Client: The target is a bacterial ClpP-related head maturation protease, possibly just one domain of it. Its sequence is: MKKINVKGPIISNDDKWIYDMLEMDSTAPKDVIDALPDDDSDIEVDINSGGGLVTAGSEIYTALMNYSGKVTVNIMGMAASAASVIAMAGNPTRISPVGQIMIHNSAAGVYGDYHDQDKLSDMLKQLNEAMANAYQLKTKLPMDDLLAKMDSETYLNADQAKELGFVDEVMFTDDKIQSQIARTN

My starting design is a 69-residue minibinder: DEEFPYAIRIIIDDVREALENGADNEEILEIVEPFLQMFPFTDEEKEVLVRELRAIFREVKERRRRRAQ

Where does it sit?

Consultant: On a mostly helical patch, where the target's W17, I18, Y19, M21, L22 and loop residue M24 form a largely hydrophobic surface beside the acidic D14 and D15. The binder meets it with helices 2 and 3. The structures and binding changes discussed here are computed predictions, not experimental observations.

Client: What does V32R do, on the binder's helix 2?

Consultant: Predicted binding is reduced. V32 rests against target I18, and with arginine no reliable pose emerges. A long, charged side chain probably suits that nonpolar spot poorly.

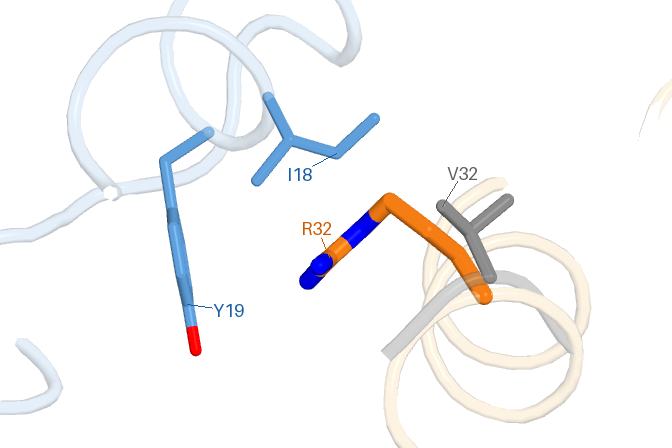
V32R is overlaid on the earlier pose near target I18 and Y19, with the old side chain gray, the new one orange and target residues blue. Throughout, dashed lines are the polar contacts of just the one model drawn; the text goes by what most predictions agree on, which may be fewer bonds.

Client: And N25F, on the same helix?

Consultant: This also reduces predicted binding, so the starting design stays. N25 touches target L22 and M24 and hydrogen-bonds to the L22 backbone. A phenylalanine side chain cannot make that bond, which may be why this candidate has no dependable placement.

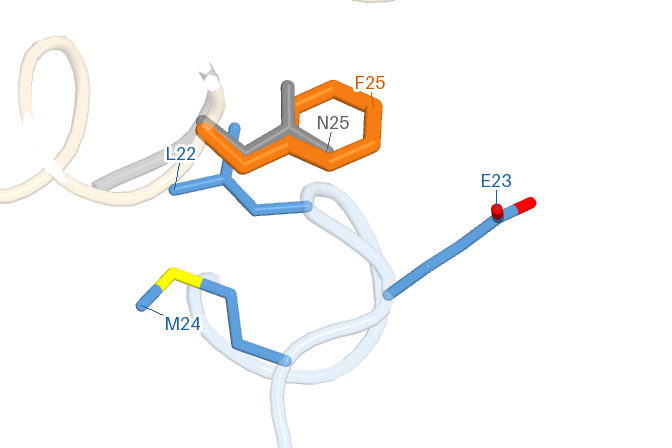
N25F is overlaid on the earlier pose beside target L22, E23 and M24.

Client: What about I8K, in helix 1?

Consultant: Predicted binding is improved, making this the best design so far. Neither residue touches the target steadily. Elsewhere, binder L36 gains contact with target D15, and binder V50 and F57 with target M21. The effect may be indirect, but the contacts don't show how it arises.

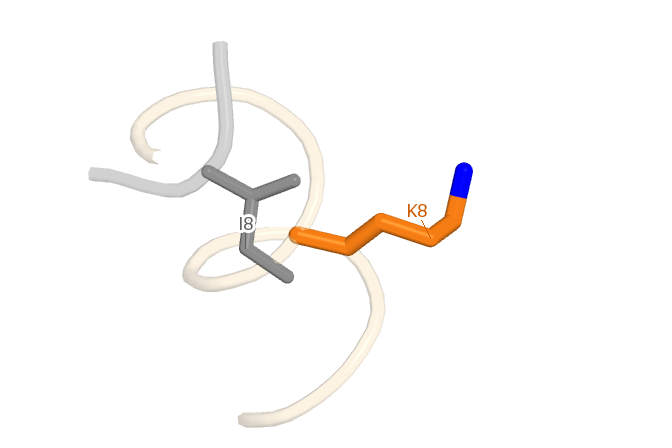
I8K is shown with no target residue near enough to draw.

Client: Suppose I add I28E, V50R, L53Y and R54L together.

Consultant: Predicted binding is greatly reduced, and the set is dropped. Beforehand, binder V50 lies against target W17 and M21, and binder L53 against M21, while binder I28 and R54 graze target L22 and M21 respectively. Afterward, the pose is uncertain. Charge and bulk on this hydrophobic face are plausible causes, though no single swap can be blamed.

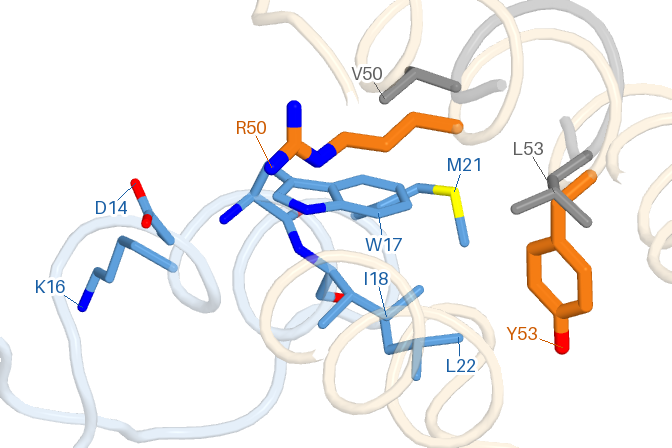
V50R and L53Y are overlaid on the earlier pose, with target residues including W17, I18, M21 and L22.

Client: How does L36S fare, in helix 2?

Consultant: It greatly improves predicted binding and is carried forward with I8K. Leucine lies against target D15 and W17, whereas serine hydrogen-bonds to D15, and binder loop residue F41 now reaches W17. A small polar group probably suits the acidic edge better, and may leave room for the two aromatic rings to meet.

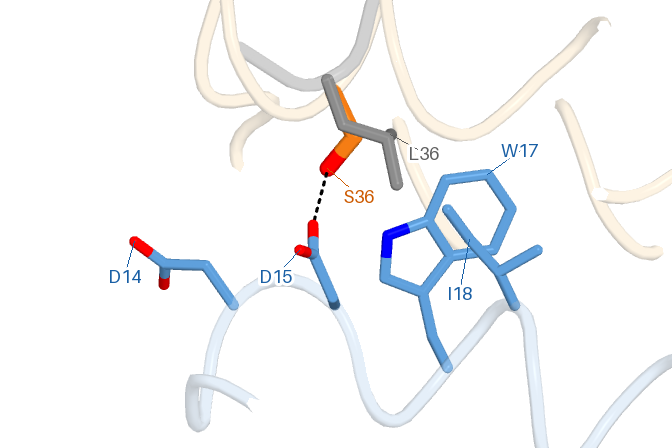
L36S is shown with target D14, D15, W17 and I18.

Client: And S36D at that same position?

Consultant: Predicted binding is reduced, so serine stays. Aspartate hydrogen-bonds to target W17 and touches both W17 and I18, but brings a negative charge close to target D15. Binder E33 also loses its hydrogen bond to target Y19, and binder K46 its salt bridge to target D14. Repulsion likely outweighs the new contacts.

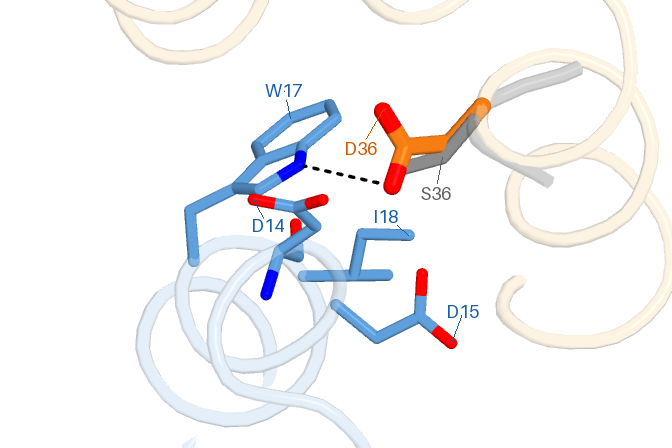
S36D is shown among target D14, D15, W17 and I18.

Client: What about a candidate combining E33L, R54K, F57V and K61R?

Consultant: Predicted binding is improved, and all four swaps join the best design so far. Binder E33 touches target I18 and bonds to Y19, but sits near the like-charged D15; leucine packs against D15 and I18 without that repulsion. In helix 3, K54 meets target M21 more fully than arginine does, while V57 gives up phenylalanine's contacts with target M21 and L22. Binder position 61 has no steady contact either way.

The bond from binder S36 to target D15 and the bridge from binder K46 to target D14 both disappear. Relieving repulsion could explain the net gain, but no swap is tested alone.

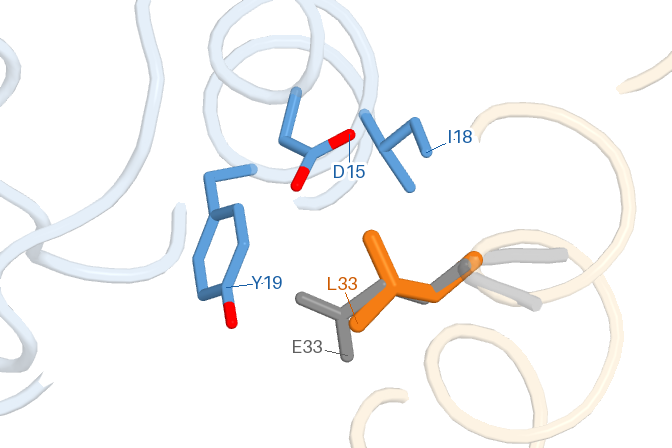
E33L is shown beside target D15, I18 and Y19.

Client: From there, what does V57I do?

Consultant: It leaves predicted binding about unchanged, so valine stays. Valine has no stable target contact, and the longer isoleucine only brushes target L22, apparently too lightly to matter.

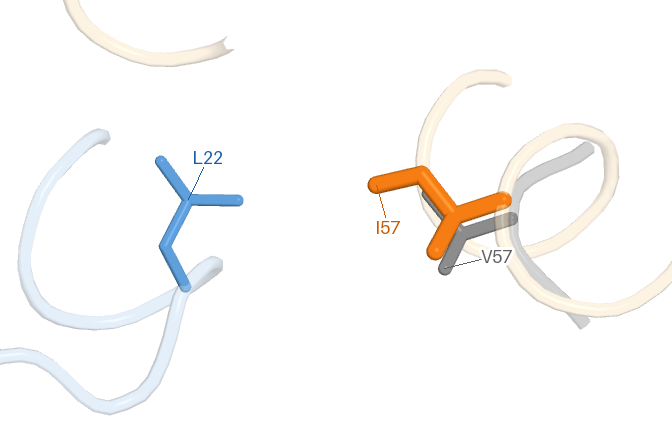
V57I is shown near target L22.

Client: And K46R, also in helix 3?

Consultant: Predicted binding is essentially unchanged, and lysine is kept. Both side chains lie against target W17, and arginine adds a salt bridge to target D14. Such bridges often yield little when water competes for the charges, which may apply here.

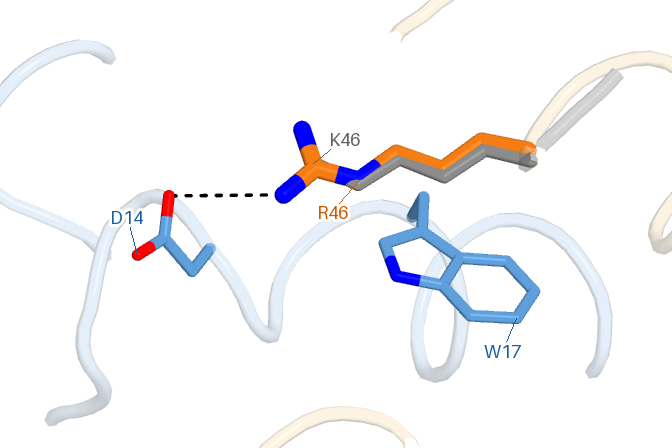
K46R is shown with target D14 and W17.

Client: What happens with E26M, in helix 2?

Consultant: There is no appreciable change in predicted binding, so E26 remains. Glutamate skims target M24, while methionine settles against it. Extra packing on that loop residue seems to offer little.

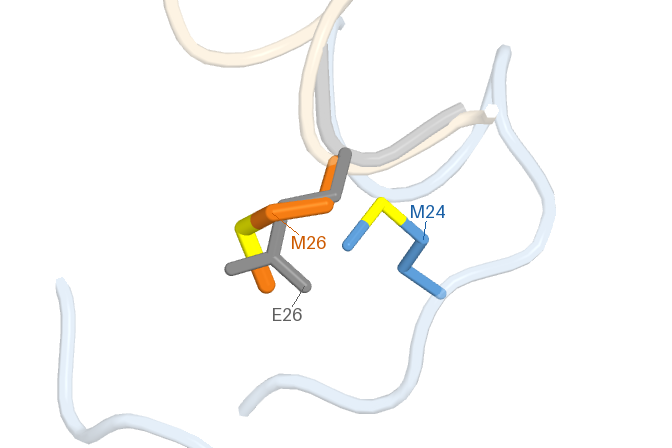
E26M is shown beside target M24.

Client: How about E26T, I28A, K46R and L53M together?

Consultant: For this candidate, predicted binding is sharply reduced, and none of it is kept. The swapped positions retain their respective target partners: M24 lightly, then L22, W17 and M21. However, packing is lost between binder N25 and target L22, binder V32 and target W17, and binder L33 and target I18. Since K46R alone is neutral, the other swaps or their combination probably loosen the fit.

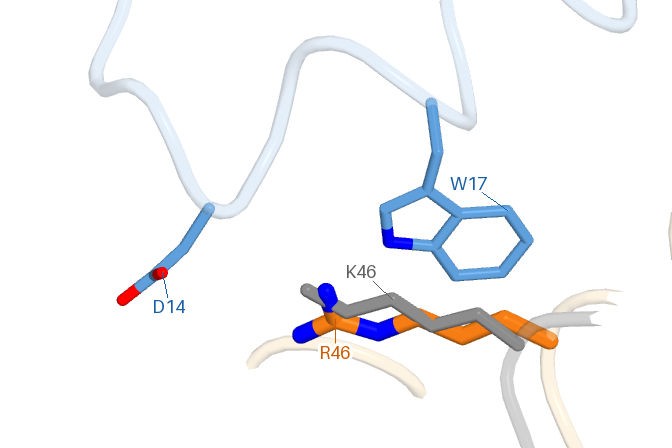
K46R, from the combined candidate, is shown with target D14 and W17.

Client: What does N25V give?

Consultant: Reduced predicted binding, so asparagine stays. Valine still touches target M24 but loses both the packing and the backbone hydrogen bond at target L22. With phenylalanine also unfavorable, the likely lesson is that this position needs asparagine's ability to bond to the backbone.

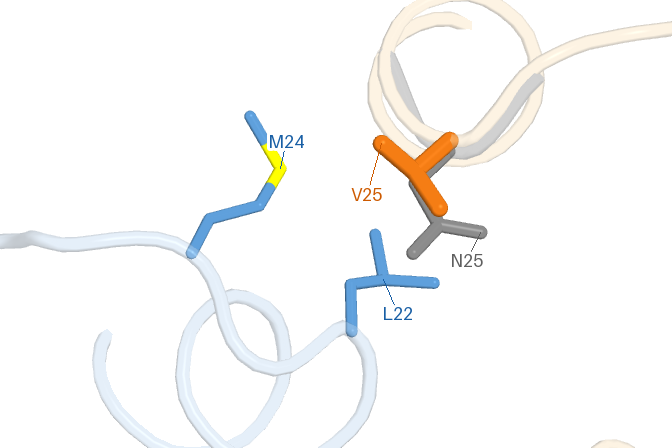
N25V is shown with target L22 and M24.

Client: And I28N by itself?

Consultant: Predicted binding is reduced by a wide margin, and the swap is discarded. Isoleucine sits against target L22, whereas asparagine meets target W17 in a different binding pose. This suggests that a hydrophobic side chain here helps hold helix 2 in place, consistent with the combinations containing I28E and I28A.

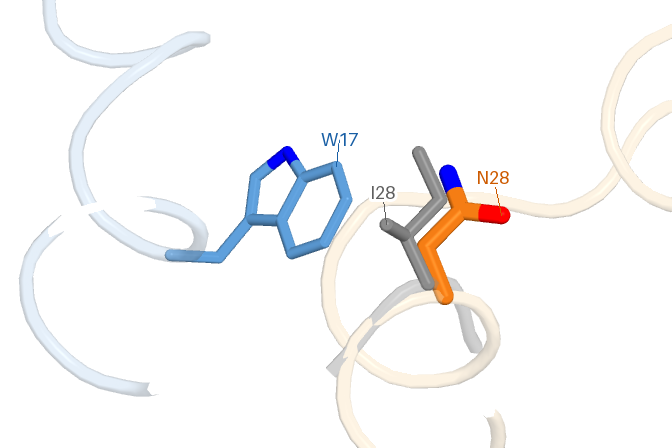
I28N is shown near target W17, with the old binder overlaid on the new pose.

Client: What about V50A, in helix 3?

Consultant: Predicted binding is roughly unchanged, and valine is retained. Alanine keeps the contacts with target W17 and M21, and binder K46 gains a salt bridge to target D14. The position appears to tolerate a smaller nonpolar side chain.

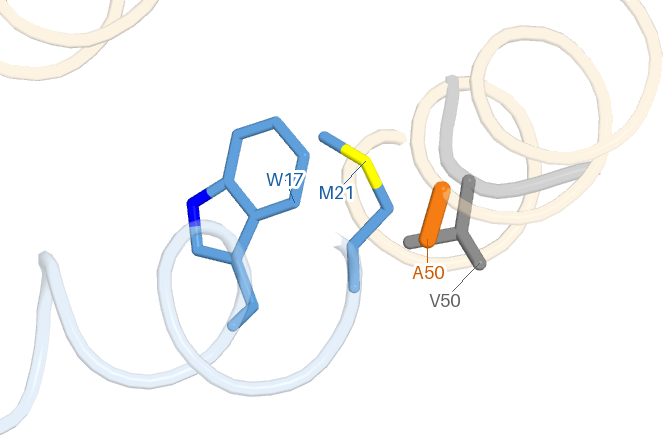
V50A is shown with target W17 and M21.

Client: And Y6R, in helix 1?

Consultant: That leaves predicted binding much the same, so Y6 stays. Neither tyrosine nor arginine makes lasting contact with the target, which fits the lack of effect.

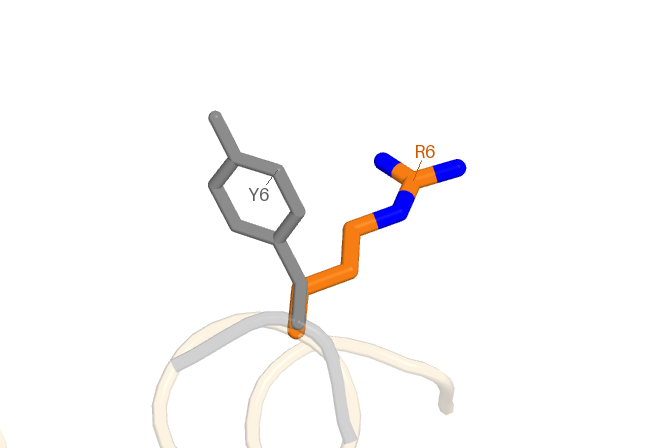
Y6R is shown with no target residue close enough to include.

Client: How does L53D fare, in helix 3?

Consultant: It strongly reduces predicted binding. Aspartate still touches target M21, as leucine does, but holding a charge against a nonpolar side chain probably costs favorable interactions with water. Binder L29 loses target M24, and binder Q37 loses a hydrogen bond to target D15. New contacts from binder S36 to target W17 and binder K54 to target E23 apparently don't compensate.

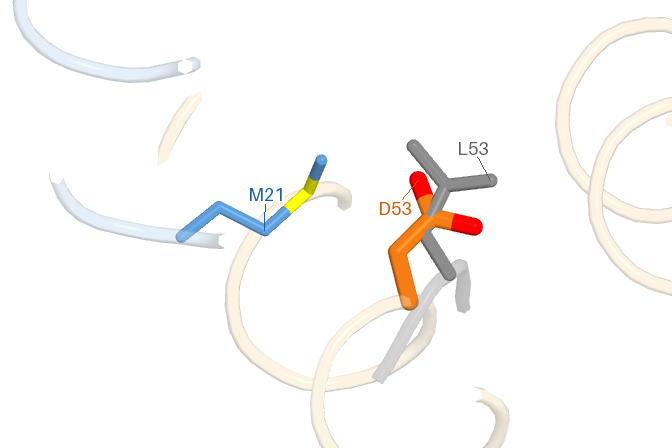
L53D is shown beside target M21.

Client: Which design comes out best overall?

Consultant: The one carrying I8K, E33L, L36S, R54K, F57V and K61R. Its predicted binding is greatly improved over the start, and its interface is modelled with confidence. Its sequence is: DEEFPYAKRIIIDDVREALENGADNEEILEIVLPFSQMFPFTDEEKEVLVRELKAIVREVRERRRRRAQ

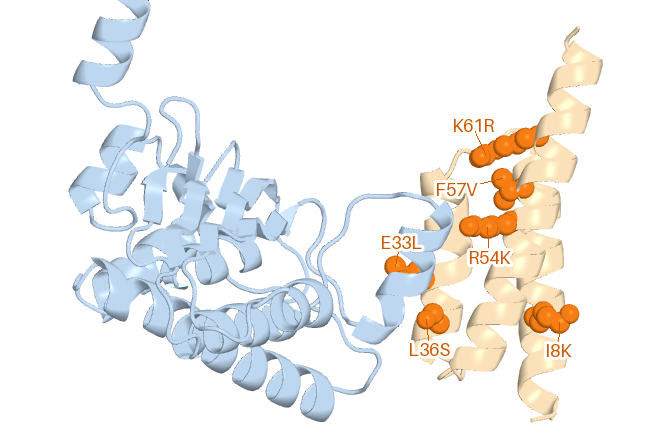
The final complex is shown with the target pale blue, the binder pale orange and side chains that differ from the start as orange spheres.

Client: So what does this target want from a binder?

Consultant: The predictions favor a hydrophobic face across two helices. On binder helix 2, I28, L29, V32 and L33 cover the target surface around I18 and L22. Binder F41, K46, L49 and V50 gather around target W17, while binder V50, L53 and K54 meet target M21. Isoleucine at 28 and leucine at 53 look worth preserving, whereas 50 can shrink to alanine.

Polar groups are favored at particular places: binder N25 for the backbone of target L22, and a small, neutral S36 near target D15, whose hydrogen-bond partner in the final design is binder Q37.

The predictions argue against charge at binder positions 32 and 53, a polar residue at 28, nonpolar replacements at 25, and acidic side chains near target D15. An added salt bridge or peripheral contact brings little expected gain, so the priority is to keep the hydrophobic patch well covered and negative charge away from its acidic edge.